User: The target is a ribosomal-protein-alanine N-acetyltransferase from Bacillaceae, and the binder is a nanobody. Each chain is numbered sequentially from its first residue, not by an antibody scheme.
Target: MFMTERCELLAISAKDYESVLMLYVDEDVRKYLDGTVDEISFAIRFQMMLESNHYWTVRLKATNEFIGLVCLDTGHDRINTEIGYQFLPAFWGKGYAKEVIEKVIEYGFHSLNLTTIVAETPTLNERACRLLKRVGMKCEKTLKRFGSDQSMFSIQKGAWHRVNNMINR
Starting nanobody: QVQLVESGGGLVQAGGSLRLSCAASGYISYYNVAGWYRQAPGKERELVAGITLTRGTTYYADSVKGRFTISRDNAKNTVYLQMNSLKPEDTAVYYCAAFGPGPDFYQYWGQGTQVTVSS

The predicted pose of the binder on its target:
């Protein structure tokens, strides 16, 4: 468990099933994430999350409301660790995603001793691309995956140290 | 790209057995989760069995529990479905599926293999 200014990040557990399901059946959340997932197929995906050490639920400290899911997992390139995130639409546009992603990047570099963290999103997902740039990631290249153009972003630990010094003022 | 190829389908008499195989090509160790689905004529595709990457945790539809076994061979990058005590109701196209990492969980499907169980 670790915290941001407004959020609490808790290791995913079996009791989180219904909360996490809300993300996977939401058409707006899943628009750029290969669509919604039927509940039967979701149960297998949820078990995979439980077996991972790096999936966290995101809750507001003030209200204990579930607002999202964040992870560090093996990337699509099978080389680098990838950050992934999903937030309920009611909590978009309020800076929660940036706040949480910055904390998870810090954890990845300093607690997990990662040297590079990547993210990948469809190039057409302009909101995600802007968010990744705002947290200090750079677009390294465009790839063709899953029938569409993907933008691959990365950040290295050394670059994060410079960004983190600016953020922590 | 990940490609999934099923094999082992065919015609079998009721009470018989078949073993389905699903081999991945392109990206050898990509599976986080693998599963077998089936679709009978006029029905929706349904999950038959699933298996997780690290612990080998398995899931089975109630209709196949005790008769079907999902397993995995990491060295061959292959997932198996052992189907015993087959019934005419098991007649369907069987699809292998695998899920990628991260919250997007891209789902990869094979082409399917026909299983027909005669009475």
């Amino acid at each position: 468990m670790f915290m941001t200014e407004r959020c609490e990040l808790l290791a995913i557990s079996a009791k989180d099933y219904e909360s996490v399901l809300m993300l996977y059946v939401d058409e707006d959340v899943r628009k750029y994430l290969d669509g919604t997932v039927d509940e039967i197929s979701f149960a297998i995906r949820f078990q995979m999350m439980l077996e991972s050490n790096h999936y966290w639920t995101v809750r507001l400290k003030a209200t204990n409301e579930f607002i999202g899911l964040v992870c560090l997992d093996t990337g699509h390139d099978r080389i680098n660790t990838e950050i992934g995130y999903q937030f309920l639409p009611a909590f978009w546009g309020k800076g929660y995603a940036k706040e949480v992603i910055e904390k998870v990047i810090e954890y990845g570099f300093h607690s997990l001793n990662l040297t590079t963290i990547v993210a990948e999103t469809p190039t057409l997902n302009e909101r995600a691309c802007r968010l990744l740039k705002r947290v200090g990631m750079k677009c390294e290249k465009t790839l063709k995956r899953f029938g569409s153009d993907q933008s691959m972003f990365s950040i290295q630990k050394g670059a994060w140290h410079r960004v983190n010094n600016m953020i922590n003022r | 790209q990940v490609q999934l190829v099923e094999s082992g389908g065919g015609l079998v008499q009721a009470g018989g057995s078949l073993r389905l195989s699903c081999a991945a090509s392109g990206y050898i160790s990509y599976y986080n989760v693998a599963g077998w689905y089936r679709q009978a004529p006029g029905k929706e595709r349904e999950l038959v069995a699933g298996i997780t990457l690290t612990r080998g945790t398995t899931y089975y539809a109630d209709s196949v529990k005790g008769r079907f076994t999902i397993s995995r061979d990491n060295a061959k990058n292959t997932v198996y479905l052992q189907m015993n005590s087959l019934k005419p109701e098991d007649t369907a196209v069987y699809y292998c599926a695998a899920f990628g990492p991260g919250p997007d969980f891209y789902q990869y499907w094979g082409q399917g293999t026909q299983v027909t169980v005669s009475s």
The structures and the changes in binding discussed here are computed by a prediction model; nothing has been measured in a lab.
Take G to N at position 50 and P to G at position 103. G50, in CDR2, only grazes the target's I44. P103, in CDR3, makes a backbone H-bond to the target's R30 and rests against G84 and Q86. If I introduce both, does predicted binding go down?

Advisor: Yes, it drops. N50 now leans on I44, and G103 makes backbone H-bonds to Y24, Y55 and Q86, but its contact with G84 is gone. The binder's T52 also loses its H-bond to E51, while R55 gains a salt bridge there. A likely factor is that glycine has no side chain to replace proline's packing. The starting design remains the working design.

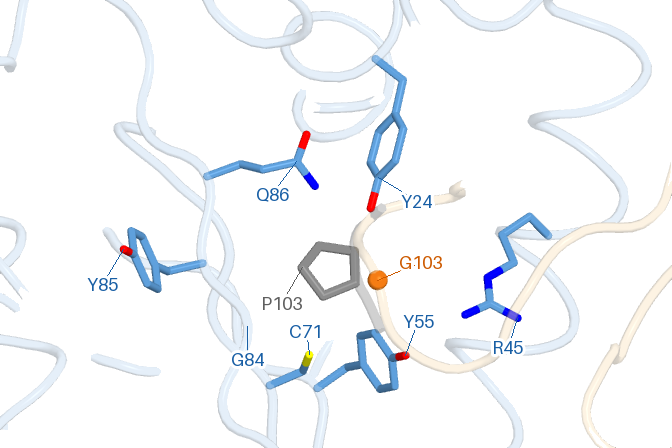
P to G at position 103, with the old side chain in gray, the new one in orange and the target's Y24, R45, Y55, C71, G84, Y85 and Q86 in blue. Only one of the repeated predictions is pictured each time, with dashes for its possible hydrogen bonds; the text follows the consensus of the predictions, so the two can differ.

User: Next, P to L at position 101 and G to K at position 102, both in CDR3. P101 sits against the target's D73 and T74, and G102 makes backbone H-bonds to Y55 and D73. With respect to the target, would you kindly let me know whether this variant is predicted to be an improvement on the working design?

Advisor: No, a step backward. L101 moves onto R45, M48, M49 and Y55. K102 lies along C71, D73 and E82, and its side chain H-bonds to the backbone of T74. The whole pose shifts, and T52 lets go of Q47 and E51. Lysine's charge should suit D73 and E82, so the contacts don't clearly explain the loss. The working design is unchanged.

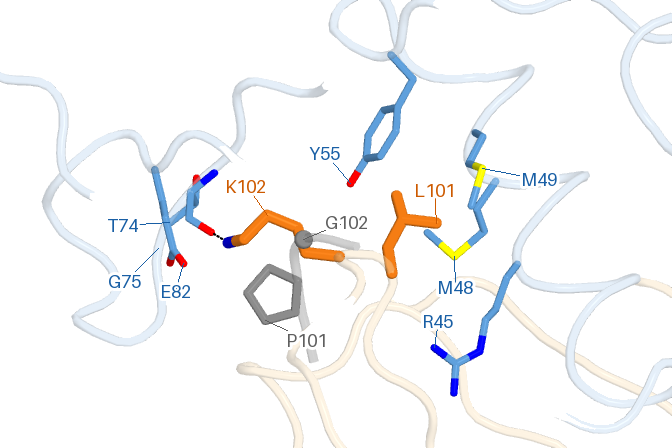
P to L at position 101 and G to K at position 102, near the target's R45, M48, M49, Y55, T74, G75 and E82.

User: Now T to V at position 57 and F to I at position 105. T57, in CDR2, touches the target's Q47 and H-bonds to E51; F105, in CDR3, covers Y24 and R45. If you can, please tell me: does the binder become less sticky toward the target?

Advisor: Yes, far less sticky, by prediction. The model finds no binding pose it trusts, so there are no new contacts to interpret. Valine cannot make a side-chain H-bond to E51, which may contribute, but the two substitutions are not separated. Neither is kept.

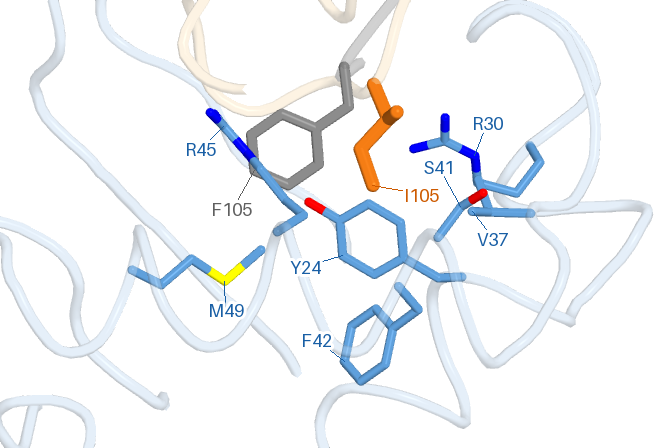
F to I at position 105, with the target's Y24, R30, V37, S41, F42, R45 and M49.

User: I wonder if you could help me understand the effect of T to N at position 52 plus F to E at position 105 on how well the binder recognises the target. T52, in CDR2, touches Q47 and E51 and H-bonds to E51; F105 still covers Y24 and R45.

Advisor: Predicted recognition suffers badly. Again the model settles on no reliable pose, so the contacts cannot say which substitution does the harm. The working design stays as it was.

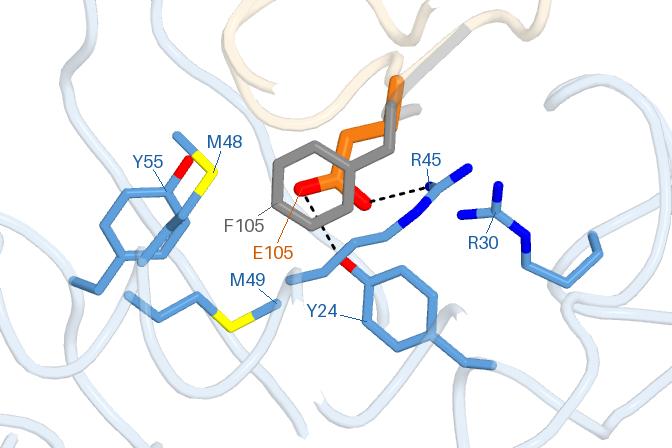
F to E at position 105, with the target's Y24, R30, R45, M48, M49 and Y55.

User: Keep F to E at position 105, but pair it with Y to M at position 106. Y106, also in CDR3, leans on the target's D34 and F146, while F105 covers Y24 and R45. Tighter or looser predicted binding?

Advisor: Neither, really. E105 forms a salt bridge with R45, and M106 keeps F146 but leaves D34. G102 and D104 lose some H-bonds. The opposite charges at E105 and R45 probably help offset the lost aromatic contact. So E105 need not be ruinous by itself, although M106 could be compensating. The working design stands.

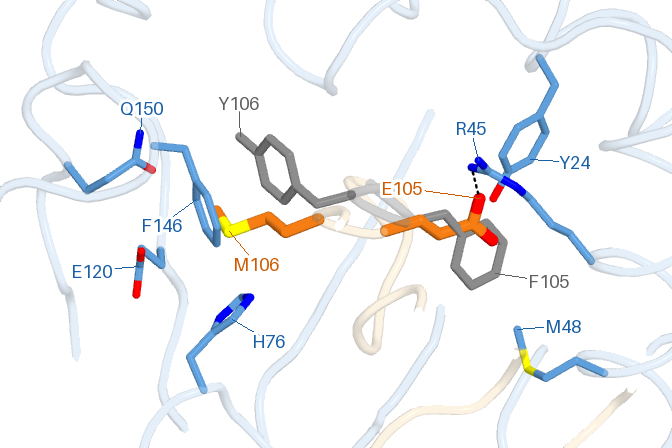
F to E at position 105 and Y to M at position 106, near the target's Y24, R45, M48, H76, E120, F146 and Q150.

User: Consider Y to I at position 27 and T to D at position 54. Y27, in CDR1, lies against the target's R78; T54, in CDR2, H-bonds to E51. If I introduce both, does predicted binding go down?

Advisor: Yes, it drops. Neither I27 nor D54 keeps a lasting contact, and T52 loses its hold on Q47 and E51. P101 picks up H76 and Y106 picks up L33, without making up the difference. One plausible reason is that D54 puts a negative charge near the equally negative E51. Neither substitution is carried forward.

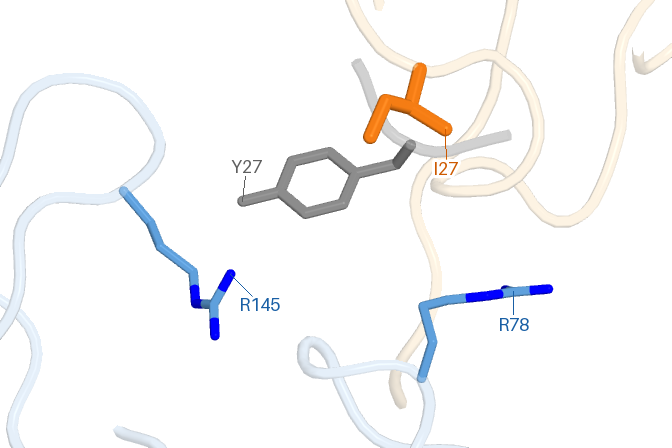
Y to I at position 27, with the target's R78 and R145.

User: With respect to the target, would you kindly let me know whether F to S at position 105 with Y to R at position 106 is predicted to be an improvement on the working design? F105 covers Y24 and R45, and Y106 touches D34 and F146.

Advisor: No, roughly equal. S105 H-bonds to R45. R106 reaches L33, D34 and F146, and forms a salt bridge with D34. The charge pairing may balance the loss of the phenylalanine's bulk. The working design is still the starting one.

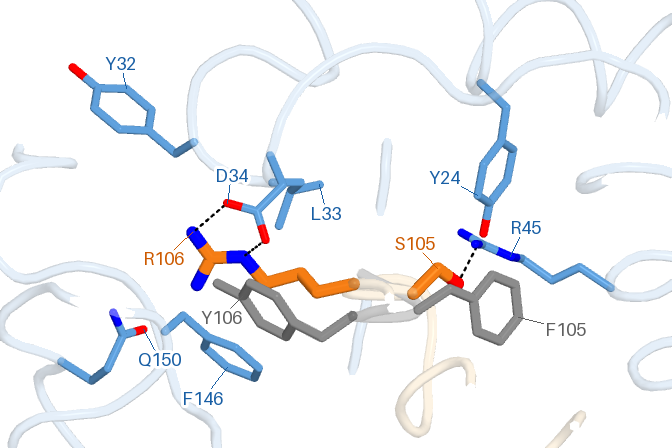
F to S at position 105 and Y to R at position 106, near the target's Y24, Y32, L33, D34, R45, F146 and Q150.

User: Then P to T at position 101 and D to W at position 104. P101 rests on the target's D73 and T74; D104, in CDR3, makes a backbone H-bond to R30, touches L33 and H-bonds to H76. If you can, please tell me: does the binder become less sticky toward the target?

Advisor: No, equally sticky, by prediction. T101's side chain H-bonds to the backbone of T74. W104 spreads over L33, H76, E120, T121 and P122, and its side chain H-bonds to the backbone of E120. Tryptophan's large surface probably makes up for the H-bonds D104 gave. Neither substitution is adopted.

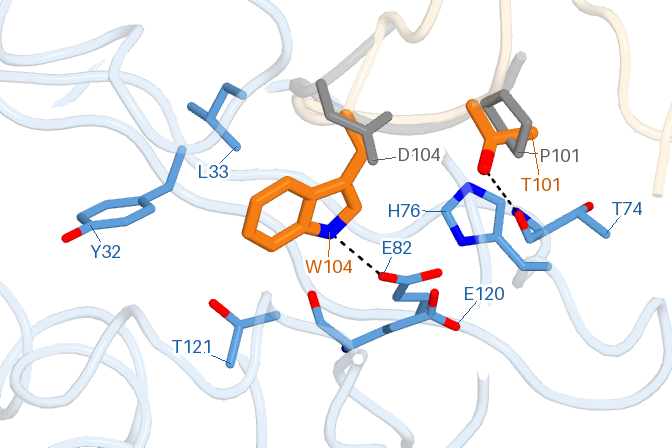
P to T at position 101 and D to W at position 104, near the target's Y32, L33, T74, H76, E82, E120 and T121.

User: I wonder if you could help me understand the effect of G to N at position 102 and D to E at position 104 on how well the binder recognises the target. G102 makes backbone H-bonds to Y55 and D73, and D104 has the contacts with R30, L33 and H76 just described.

Advisor: Predicted recognition looks essentially the same. N102 keeps the backbone H-bond to Y55 and sits against D73, while E104 makes a backbone H-bond to H76. The pose shifts: T52 loses Q47 and E51, and F105 gains H76. The contacts don't show exactly why these changes cancel out. The working design is unchanged.

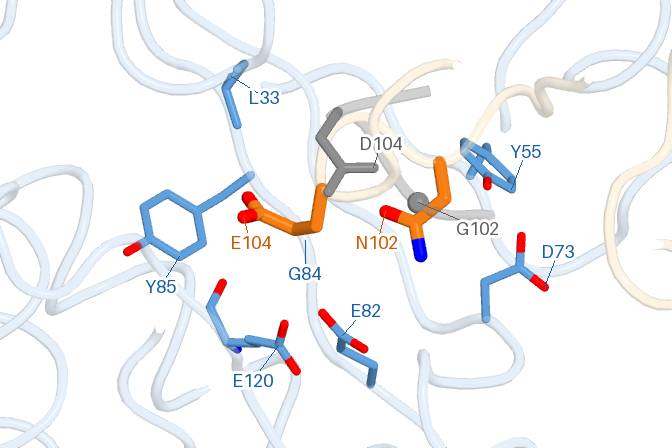
G to N at position 102 and D to E at position 104, near the target's L33, Y55, D73, E82, G84, Y85 and E120.

User: Tighter or looser predicted binding after Y to H at position 30 and P to W at position 103? Y30, in CDR1, only brushes the target's R78; P103 makes its backbone H-bond to R30 and rests on G84 and Q86.

Advisor: Looser. H30 settles against R78 and adds a backbone H-bond to it. W103 covers L33, Y55, C71, G84 and Q86, with backbone H-bonds to Y24 and Y55. Yet G102 loses its backbone H-bonds to Y55 and D73, perhaps because tryptophan is too bulky here. The working design stays.

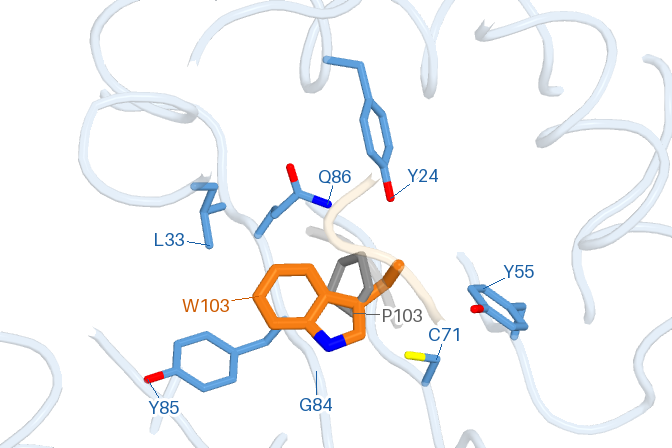
P to W at position 103, with the target's Y24, L33, Y55, C71, G84, Y85 and Q86.

User: Now G to N at position 102 together with Y to R at position 106. G102 has its backbone H-bonds to Y55 and D73, and Y106 touches D34 and F146. Does predicted binding go down?

Advisor: No, it goes up, by a large margin. R106 touches L33, D34 and F146 and forms a salt bridge with D34, while N102 makes only light contact with Y55, C71 and D73. Q107 also gains a backbone H-bond to D34. Opposite charges plausibly help at D34, but R106 made the same salt bridge beside S105 without a gain, so that cannot be the whole story. The credit belongs to the pair. N102 and R106 are now part of the working design.

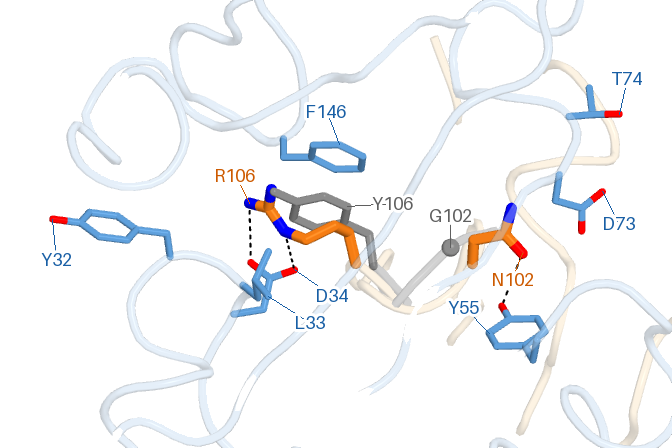
G to N at position 102 and Y to R at position 106, near the target's Y32, L33, D34, Y55, D73, T74 and F146.

User: On that new working design, try Y to D at position 30 and Y to G at position 108. Y30 now just brushes H76, and Y108, in CDR3, leans on F146. With respect to the target, would you kindly let me know whether this variant is predicted to be an improvement?

Advisor: No, a large step backward. The model offers no pose it trusts. Glycine cannot replace tyrosine's aromatic contact with F146, which may matter, but the effects of the two substitutions can't be separated. Both are dropped.

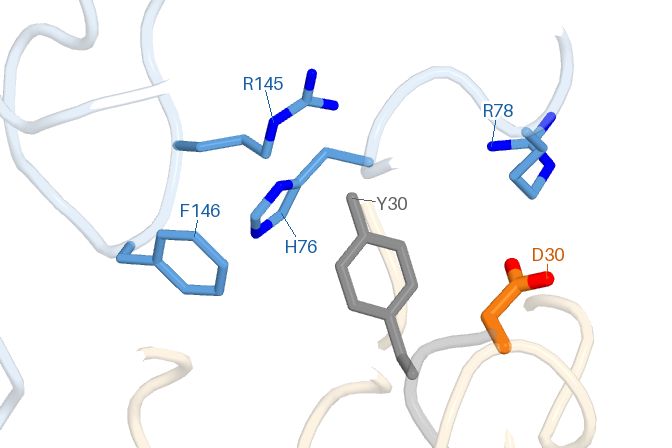
Y to D at position 30, with the variant laid onto the working design's pose beside the target's H76, R78, R145 and F146.

User: What about R to K at position 55 and Q to D at position 107? R55, in CDR2, touches E51 and makes a backbone H-bond to it; Q107, in CDR3, touches D34 and makes a backbone H-bond to it. If you can, please tell me: does the binder become less sticky toward the target?

Advisor: Yes, far less sticky, by prediction. K55 still touches E51 but loses the backbone H-bond. D107 keeps its backbone H-bond to D34 and adds a salt bridge with R45. P103 and D104 lose backbone H-bonds to Y24, Q86 and R30. D107 does bring a negative charge close to D34, but the contacts don't fully explain so large a fall. The working design stands.

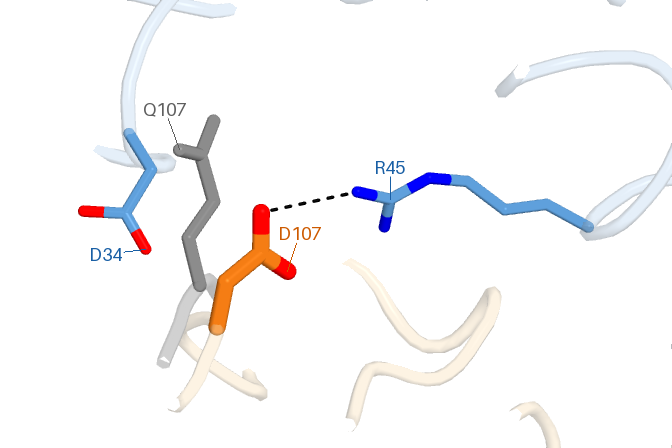
Q to D at position 107, with the target's D34 and R45.

User: I wonder if you could help me understand the effect of Y to N at position 31 and N to Y at position 32 on how well the binder recognises the target. Both are in CDR1: Y31 has no lasting contact, and N32 sits against M48.

Advisor: Predicted recognition improves. N31's side chain H-bonds to the backbone of T74, while Y32 only skims M48. Nearby, Y30 now touches D73 and H-bonds to it, and T54 reaches M48. The small, polar asparagine probably suits this spot, though the two substitutions were not separated. N31 and Y32 join N102 and R106 in the working design.

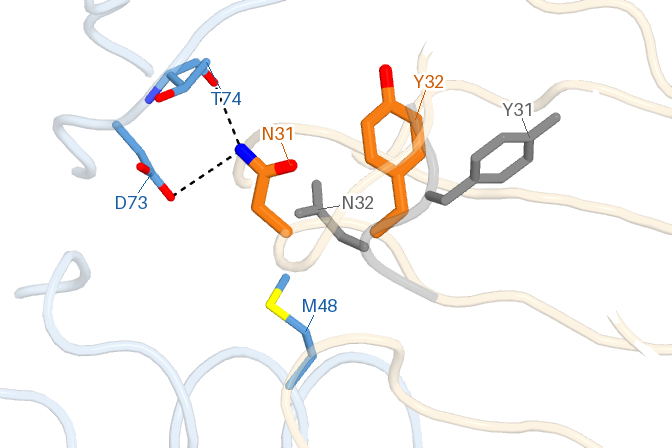
Y to N at position 31 and N to Y at position 32, with the old binder laid onto the new pose beside the target's M48, D73 and T74.

User: Tighter or looser predicted binding after T to S at position 52 and R to G at position 55? T52 touches Q47, M48 and E51 and H-bonds to E51; R55 touches E51 and makes a backbone H-bond to it.

Advisor: Much looser. S52 scarcely meets E51, and G55 loses the target altogether. Y30 also lets go of D73, and T54 of M48. The likely reason is lost side-chain bulk, since both replacements are smaller. Neither is kept.

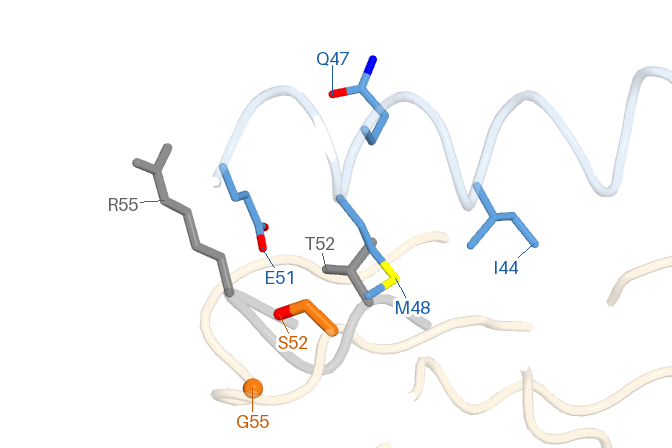
T to S at position 52 and R to G at position 55, near the target's I44, Q47, M48 and E51.

User: If I introduce N to I at position 31 and F to L at position 105, does predicted binding go down? N31 H-bonds to the backbone of T74, and F105 now covers Y24, R45, M48 and M49.

Advisor: Yes, it drops sharply. Neither I31 nor L105 holds a lasting contact. Y30 swaps D73 for R78, and Y32 settles on M48. Isoleucine's side chain cannot H-bond to T74, and leucine lacks an aromatic ring; either loss could contribute. The working design keeps N31 and F105.

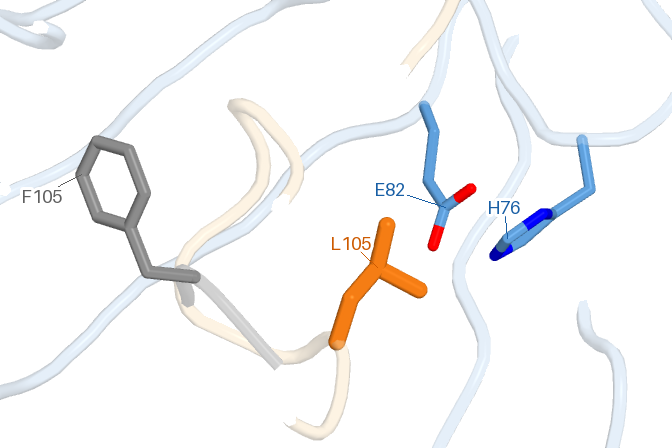
F to L at position 105, with the old binder laid onto the new pose beside the target's H76 and E82.

User: And P to A at position 101 with Q to K at position 107? P101 now sits against G75 and H76, and Q107 touches D34 and makes a backbone H-bond to it. With respect to the target, would you kindly let me know whether this variant is predicted to be an improvement on the working design?

Advisor: No, a step backward. A101 moves onto M48, M49 and Y55, and K107 ends up close to R45. N31 gains D73, but Y30 loses it, and R55 loses its backbone H-bond to E51. Like charges at K107 and R45 are a plausible cost. The working design is unchanged.

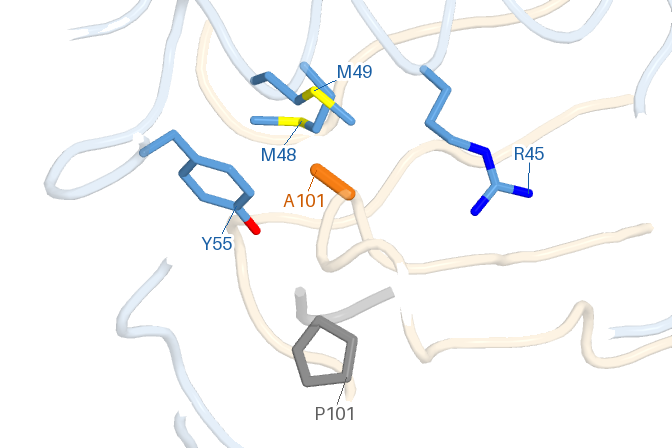
P to A at position 101, with the old binder laid onto the new pose beside the target's R45, M48, M49 and Y55.

User: Which design comes out best overall?

Advisor: The one carrying N31, Y32, N102 and R106, predicted to bind far better than the starting design.
Best design: QVQLVESGGGLVQAGGSLRLSCAASGYISYNYVAGWYRQAPGKERELVAGITLTRGTTYYADSVKGRFTISRDNAKNTVYLQMNSLKPEDTAVYYCAAFGPNPDFRQYWGQGTQVTVSS

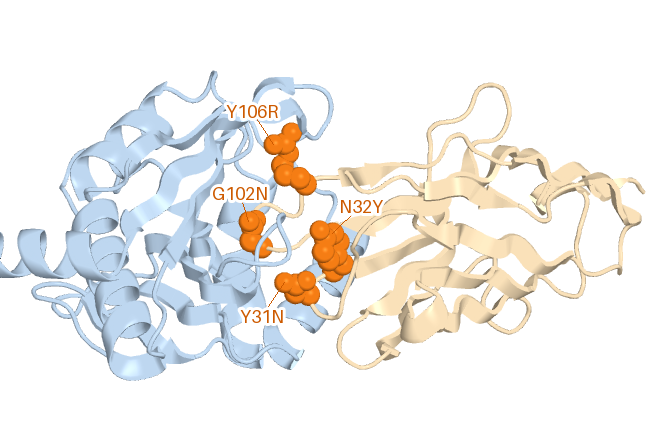
The whole complex, with the target in pale blue, the binder in pale orange and the side chains that differ from the start as orange spheres.

User: So what does this target want from a binder?

Advisor: The predictions favor three connected contact areas.

In CDR2, T52, T54, R55 and T57 gather around the target's E51, with Q47 and M48 nearby. They favor keeping threonine at 52, 54 and 57, and arginine at 55. Every replacement tried there came out worse, though always alongside another substitution. An acid facing E51 looks especially unwise.

In CDR3, position 106 favors arginine, whose positive charge meets D34 beside L33 and F146; its large gain came only together with N102. P103 looks best left alone, since both glycine and tryptophan accompanied losses. F105 offers a broad aromatic surface to Y24, R45, M48 and M49. Glutamate or serine there held level when position 106 changed too, so the aromatic ring is favored but not proven essential. Position 104 is more forgiving, as tryptophan and glutamate both appeared in variants that held level. At 107, keep the neutral glutamine: it sits between D34 and R45, and variants with either charge did worse. Y108 is worth keeping for its contact with F146.

In CDR1, a small polar asparagine at 31 suits the backbone of T74, and Y30 can then reach D73. Avoid a greasy residue at 31 or an acid at 30, with the caution that those variants carried second substitutions as well.